# Substitutions in a nanobody against an antitoxin domain

The target is an antitoxin Xre/MbcA/ParS-like toxin-binding domain-containing protein, or possibly one domain of it.

Target sequence: MLLQPIETTPSASQTPVITEEEAGALARTTVNLFRAWNLSDAEACILLGGLSARTWARWKEGQIGRIDRDLRMRMAHLMGIHKGLRYLFKDPARGYAWIRKPNDAFAGQSALDLMLRGEMADLSAMREWLDAERGAW

Starting nanobody: QVQLQESGGGLVQAGGSLRLSCAASGYPVARLRMAWYRQAPGKEREFVAAIRTLQPNLYADSVKGRFTISRDNAKNTVYLQMNSLKPEDTAVYYCAARPPWSRTSPIYWGQGTQVTVSS

Here is the predicted structure of the unmutated complex.
Amino acid sequence: MLLQPIETTPSASQTPVITEEEAGALARTTVNLFRAWNLSDAEACILLGGLSARTWARWKEGQIGRIDRDLRMRMAHLMGIHKGLRYLFKDPARGYAWIRKPNDAFAGQSALDLMLRGEMADLSAMREWLDAERGAW
Amino acid sequence: QVQLQESGGGLVQAGGSLRLSCAASGYPVARLRMAWYRQAPGKEREFVAAIRTLQPNLYADSVKGRFTISRDNAKNTVYLQMNSLKPEDTAVYYCAARPPWSRTSPIYWGQGTQVTVSS
Repeated sequence: MLLQPIETTPSASQTPVITEEEAGALARTTVNLFRAWNLSDAEACILLGGLSARTWARWKEGQIGRIDRDLRMRMAHLMGIHKGLRYLFKDPARGYAWIRKPNDAFAGQSALDLMLRGEMADLSAMREWLDAERGAW
Repeated sequence: QVQLQESGGGLVQAGGSLRLSCAASGYPVARLRMAWYRQAPGKEREFVAAIRTLQPNLYADSVKGRFTISRDNAKNTVYLQMNSLKPEDTAVYYCAARPPWSRTSPIYWGQGTQVTVSS
């Protein structure tokens, strides 16, 4: 009949830990995002804080290891940027194309040019810019 | 240090048109969030219109279809074209600007230009 499994004993951890499954999902989502953005491997590694080309190749094959706090934070910013673009562009393809388009708001640079400066602050600034674009003004 | 100077206000009969200008200095208007506000005597300053980069420009309901905000980056100037003016449009009109990367940044205001619409 309808029987729900009884929950197993929960793990008693004092610090948050990303499970291997959760890290895999986050990294796979990032790989898919970067594919949609048509990033080169070099560009992808820069946005991930200098992730090695070897590690990035493994991610693309679904082989995800441990994700440290810095890398998790970078991916969180990237997901926030993605969400902002999906809000602002009804057609996702237009949003993906926009990140490479030079524009006057960025002094003739693209959003991707700004993010490729490679710092955490560059990602957070882009997320905040997109958040402001969603507001009244 | 952005500085804003409005011009183009004046007295106009109901049904008439005016174009307000907001000349900016010290920073490119292309990189600023720009808007118009107005304040009638005895009332609070109210939103009129704003330029947006990735979405259609915003307008207060009371001015939709009559007012148009636009920008000329080469002249570093924002405009408010006001058509079909009504006596209730009488107010001091203010240009407003804020930096683009924060929704909580302070607003820079111009000194205002008077618009008076007579019956």

The site combines helical target residues, including L88, W129, A132 and E133, with loop residues such as F89, D104 and the terminal W137. Numbering runs sequentially along each chain and follows no antibody scheme. Residues belong to the nanobody unless identified as the target's.

Every structure and ranking here comes from computation, and none from measurement. Each variant is built from and compared with the working design, the best so far, which is initially the starting nanobody.

## R33→H

What happens when histidine replaces this CDR1 arginine?

Prediction: The variant ranks far lower. R33 lies against target A132 and W137 and forms a salt bridge with target E133. Histidine is shorter and mostly neutral, so it probably cannot supply that pairing in this design, though no reliable pose is available to check.

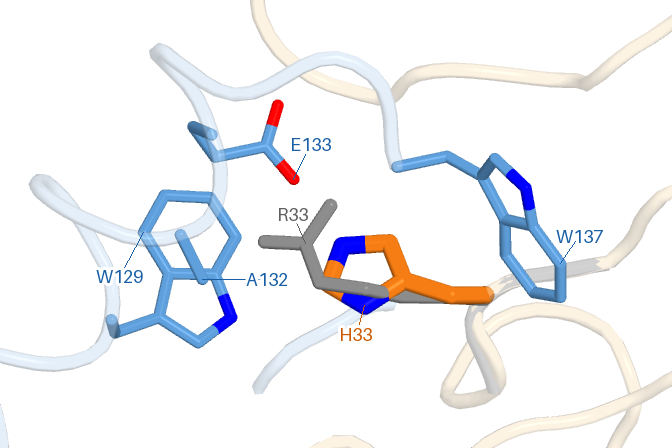
R33→H is overlaid on the earlier pose near target E133 and W137, with the old side chain gray, the new orange and target residues blue. In every panel, a dashed line is a polar contact in that particular model; the description keeps to bonds found in a majority of the models.

## R33→N and A96→G

How does asparagine fare there, alongside glycine in CDR3?

Prediction: The pair underperforms badly in silico. Both original residues touch target W137, and the variant cannot be placed with confidence. Losing arginine's charge and reach, or alanine's methyl group, could be responsible.

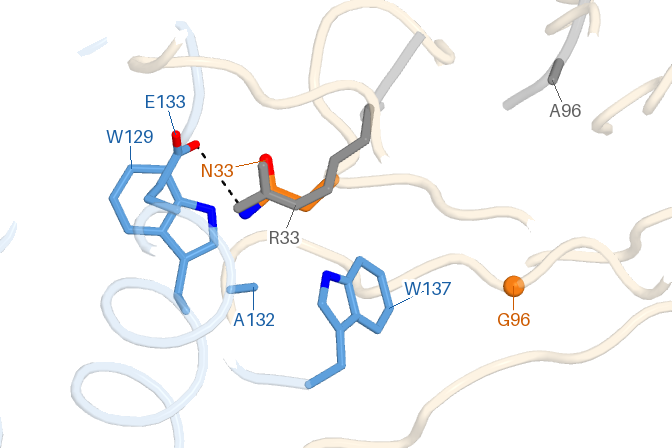
R33→N and A96→G are shown with target W129, A132, E133 and W137.

## Q55→W, R98→L and R103→K

What follows from placing tryptophan in CDR2 and exchanging both CDR3 arginines?

Prediction: Binding is predicted to be greatly impaired. Q55 meets target L88 and hydrogen-bonds to the backbone of target E133, while R98 and R103 touch target W137 and A132, respectively. The new arrangement is uncertain, so added bulk cannot be separated from lost polar chemistry as a cause.

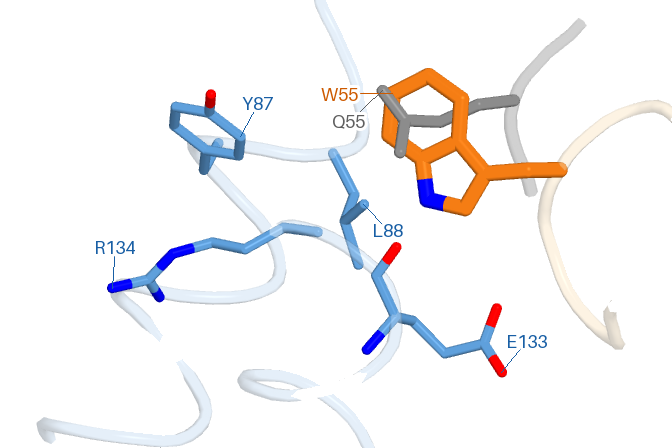
Q55→W appears with target Y87, L88, E133 and R134.

## A35→S and L54→F

Suppose CDR1 gains a hydroxyl and CDR2 an aromatic ring: where does the variant rank?

Prediction: It ranks far lower. A35 touches target W137, and L54 nestles among target F89, W98 and W129. Phenylalanine might crowd those rings, or serine might suit its nonpolar contact poorly, but no dependable pose settles the matter.

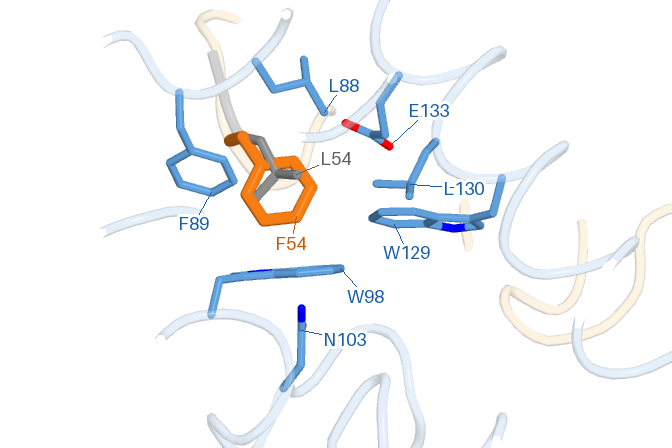
L54→F is drawn among target residues including F89, W98 and W129.

## T53→L, Q55→K and I107→L

What do leucine and lysine in CDR2 do, combined with leucine in CDR3?

Prediction: Together they underperform in silico. T53, Q55 and I107 originally contact target W129, L88 and W137, respectively. Their replacements have no trustworthy placement, leaving the cause unresolved.

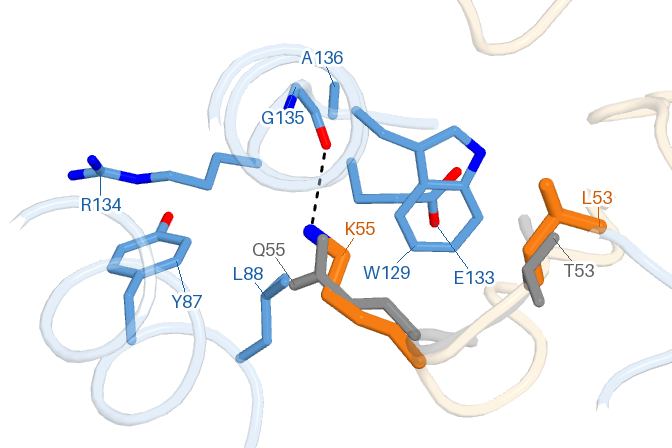
Q55→K and T53→L are shown near target L88, W129 and E133.

## M34→Q, A96→V and I107→L

Does a polar CDR1 residue, with reshaped hydrophobic residues in CDR3, change the ranking?

Prediction: The variant ranks about level and is not kept. Position 34 only grazes target W137 either way, while V96 and L107 preserve their predecessors' packing against it. Framework Y37 loses its hydrogen bond to that tryptophan, suggesting that the bond is dispensable here.

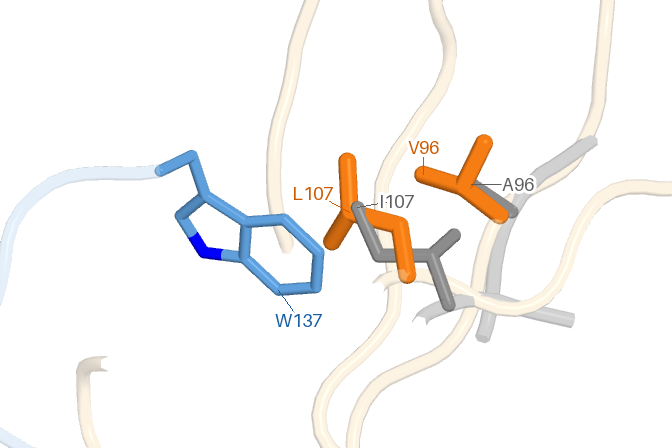
A96→V and I107→L appear beside target W137.

## A30→Y, Q55→Y and I107→F

What is the effect of adding an aromatic ring to each CDR?

Prediction: The combination is predicted to impair binding severely. The smaller originals rest against target D104, L88 and W137, respectively. Crowding is plausible, but the variant's position is too uncertain to implicate any particular ring.

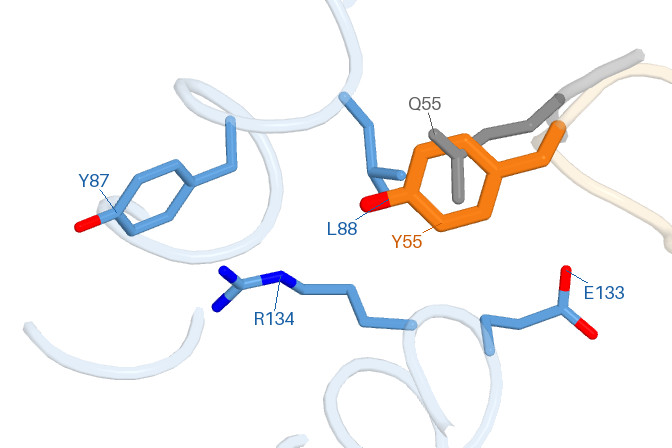
Q55→Y is shown with target Y87, L88, E133 and R134.

## R33→F

How does phenylalanine compare with the CDR1 arginine?

Prediction: It ranks lower, so the start remains the working design. F33 keeps contact with target A132 and W137 and adds target W129, but cannot form the salt bridge. The pose shifts: R103 reaches target E128, while framework Y37 and F47 lose target W137. The new packing apparently fails to repay these losses.

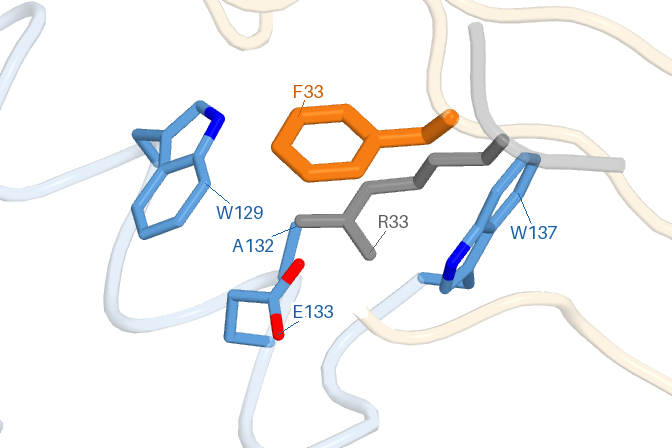
R33→F is drawn with target W129, A132, E133 and W137.

## W101→F

What happens when this CDR3 aromatic becomes smaller?

Prediction: The variant ranks far higher and becomes the working design. W101 only brushes target E128, whereas F101 settles against target F106, L114, A125 and W129. The compact phenyl ring seems to fit a hydrophobic pocket that the larger indole does not enter, burying nonpolar surface on both partners.

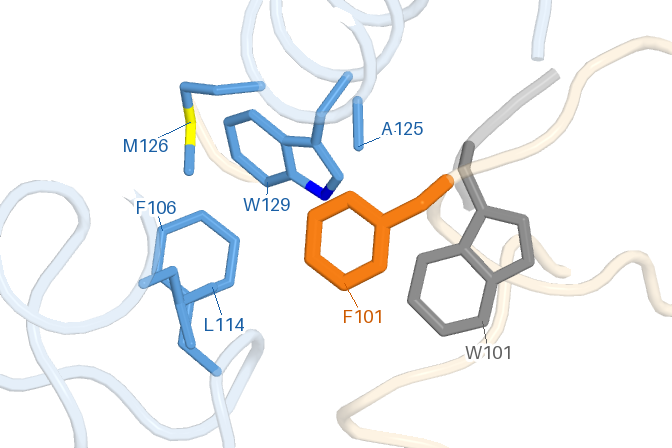
W101→F is shown among target F106, L114, A125, M126 and W129.

## F101→E

How does glutamate fare in the same place?

Prediction: It underperforms heavily in silico, and F101 stays. E101 gives up the pocket contacts and merely skims target E128, while R31 loses target A107. Burying a carboxylate among nonpolar groups is costly, so this position appears to need hydrophobicity as well as a suitable size.

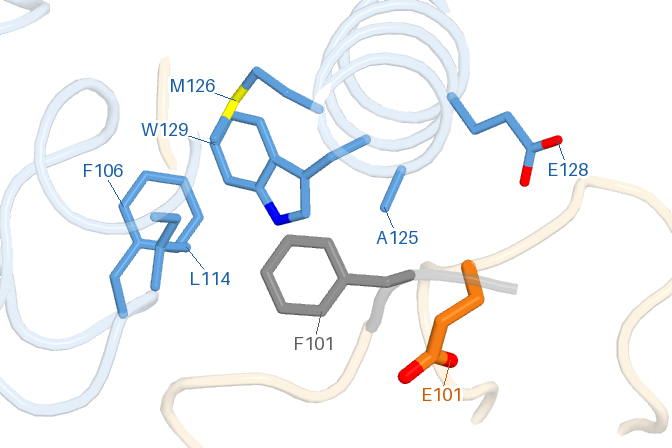
F101→E appears with target F106, L114, A125, E128 and W129.

## P100→S and I107→L

What comes of replacing a CDR3 proline while exchanging isoleucine for its isomer?

Prediction: The pair is predicted to impair binding. Position 100 remains in marginal contact and L107 still meets target W137, but R98 loses that tryptophan and F101 loses target L114. Proline's rigidity may help position the loop, although its contribution is not isolated.

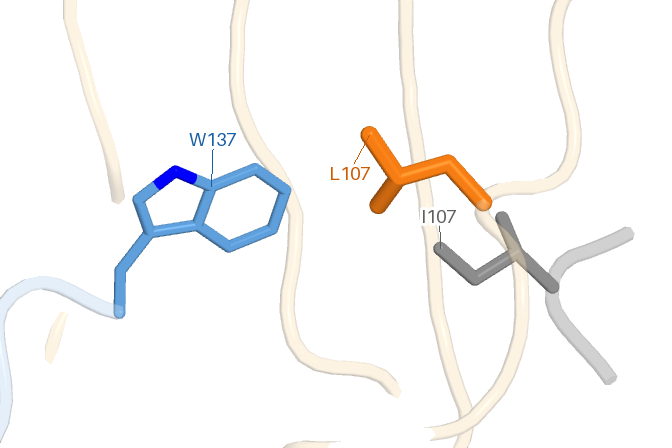
I107→L is shown beside target W137.

## R31→Q and R52→K

How does the design respond to exchanging an arginine in each of CDR1 and CDR2?

Prediction: The variant outperforms the working design in silico, and both substitutions carry forward. R52 only brushes the target, whereas K52 lies against target E133 and hydrogen-bonds to the backbone of target A132, E133 and G135. Q31 keeps target A105 but loses target A107. Nearby, L54 gains packing against target E133, and the Q55 backbone bonds to it. Lysine's compact ammonium group may suit the backbone carbonyls, though either substitution could contribute.

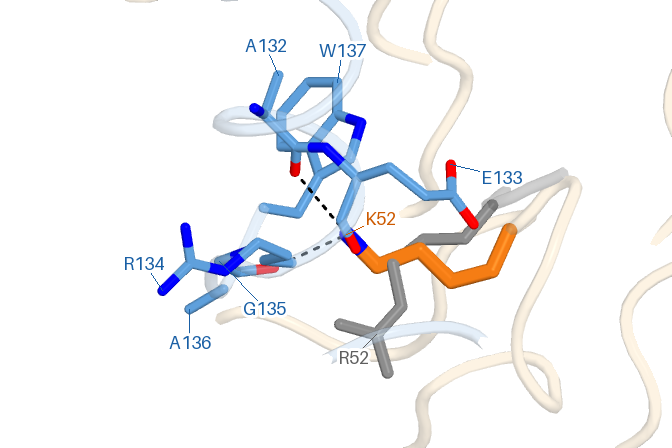
R52→K is drawn alongside target A132 through W137.

## L58→E

What does a negative charge do at this CDR2 position?

Prediction: The ranking is essentially unchanged, and the variant is set aside. Like leucine, E58 touches target A136, and it adds a hydrogen bond to the backbone of target W137. Q31 gains target A107, and Q55 bonds to the backbone of target E133. The cost of removing water from polar groups may offset these gains.

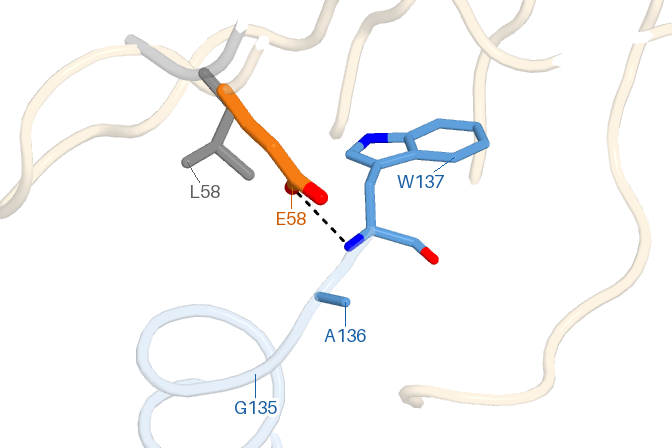
L58→E appears with target G135, A136 and W137.

## R33→G, T53→L and R98→K

What if position 33 loses its side chain, with leucine entering CDR2 and lysine CDR3?

Prediction: The variant performs about equally in silico and is not adopted. G33 scarcely reaches target W137, while L53 and K98 retain their predecessors' contacts. In this working design, R33 touches target A132 and W137 but already lacks its salt bridge. Its importance may have faded with F101 and K52 present, although the accompanying substitutions could also compensate.

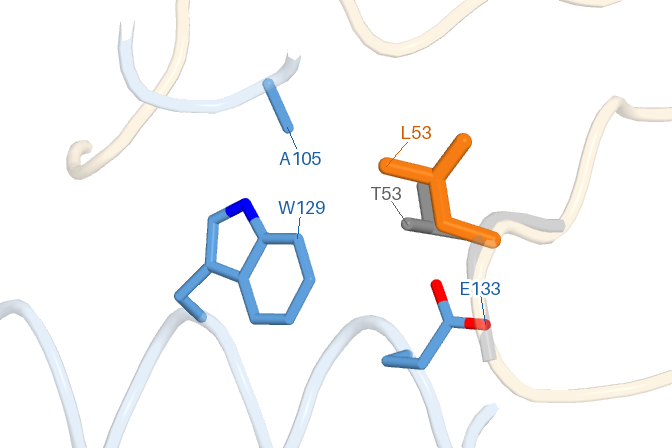
T53→L is shown with target A105, W129 and E133.

## M34→I, T53→M and Q55→I

How do these nonpolar replacements in CDR1 and CDR2 compare?

Prediction: Predicted binding hardly changes, and none is kept. M53 preserves packing against target W129 and its backbone bond to target E133, adding target A105. I55 largely withdraws from target L88 and E133, I34 stays peripheral, and R33 gains contacts with target W129 and E133. The gains and losses may cancel.

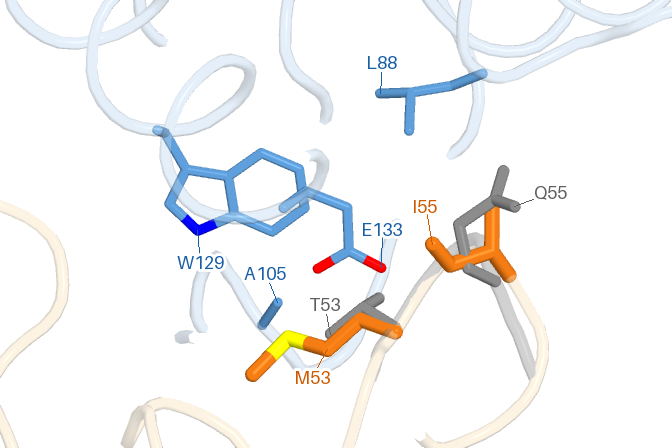
T53→M and Q55→I appear with target L88, A105, W129 and E133.

## A35→M, L58→E and P99→N

What happens when glutamate at 58 accompanies methionine in CDR1 and asparagine in CDR3?

Prediction: The combination is predicted to improve binding and becomes the working design. Positions 35 and 58 lose steady contact with target W137 and A136, respectively, while N99 grazes target W137 where proline had no lasting contact.

Elsewhere, Q31 trades target A105 for A107, P100 engages target W129, and R103 packs against target W137 as R33 and Y37 cease to. These contacts do not clearly explain the gain. Since L58→E alone is neutral, at least one of its companions probably matters.

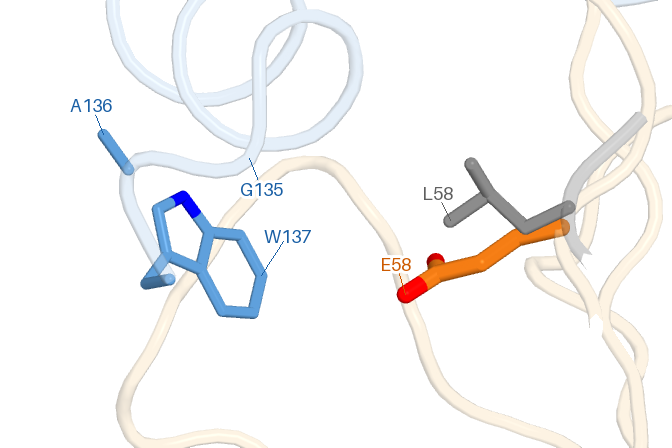
L58→E is drawn near target G135, A136 and W137.

## K52→G and T53→G

What is the effect of adjacent glycines in CDR2?

Prediction: The variant ranks far lower. K52 bonds to the backbone of target A132 and E133, while T53 rests against target W129 and bonds through its own backbone to target E133. Glycines remove both side chains and may loosen the loop, but no credible pose emerges to confirm this.

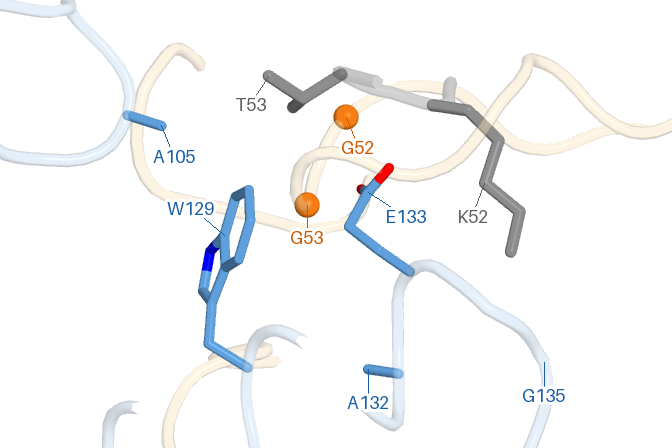
K52→G and T53→G are overlaid on the earlier pose near target W129, A132 and E133.

## T53→S and P100→G

How does trimming a CDR2 methyl group and removing a CDR3 proline ring affect the design?

Prediction: The pair underperforms in silico and is dropped. S53 retains threonine's contacts, but G100 largely loses target W129. R103 stops packing against target E128, and R33 shifts from the backbone of target W137 toward target W129 and E133. A more flexible CDR3 would fit both this result and the P100→S variant, though neither changes proline alone.

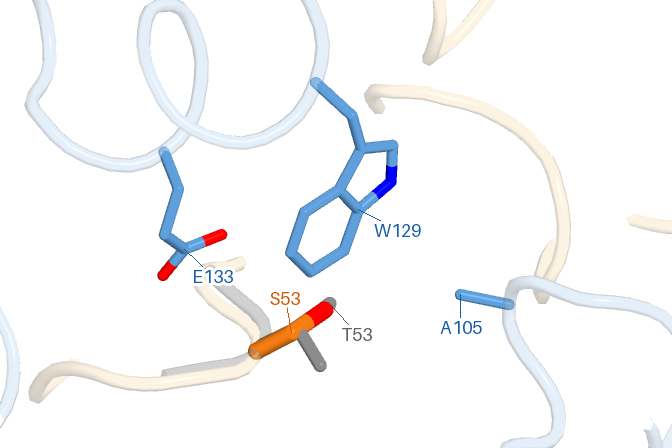
T53→S is shown with target A105, W129 and E133.

## What this target wants from a binder

The best design carries R31→Q, A35→M, R52→K, L58→E, P99→N and W101→F. It ranks far higher than the start, and its interface is predicted with confidence.

Final sequence: QVQLQESGGGLVQAGGSLRLSCAASGYPVAQLRMMWYRQAPGKEREFVAAIKTLQPNEYADSVKGRFTISRDNAKNTVYLQMNSLKPEDTAVYYCAARNPFSRTSPIYWGQGTQVTVSS

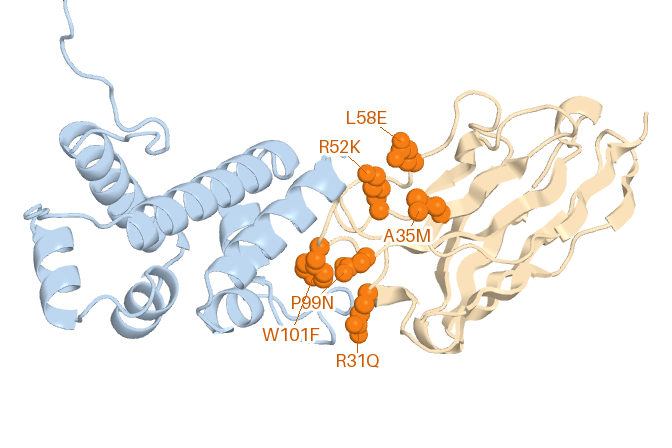
The final complex shows the target in pale blue and the nanobody in pale orange, with side chains that differ from the start as orange spheres.

Most clearly, the predictions favor a compact hydrophobic ring at 101, against target F106, L114, A125 and W129. Tryptophan and glutamate both rank far below phenylalanine there.

In CDR2, they favor designs with lysine at 52 bonding to the target backbone and leucine at 54 among target F89, W98 and W129, although neither is tested alone. Positions 53 and 54 engage target E133 through their backbones, which may explain why leucine and methionine at 53 appear in neutral variants.

Around this core, P100 meets target W129, R103 forms salt bridges with target E128 and D131, and R33 and R98 contact target W137. Arginine is favored at 33 in the starting design, where it pairs with target E133, but seems less necessary later.

The predictions discourage paired glycines in CDR2, combinations that replace P100, and combinations that put aromatic rings at 54 or 55. Extra contacts alone do not guarantee a higher rank.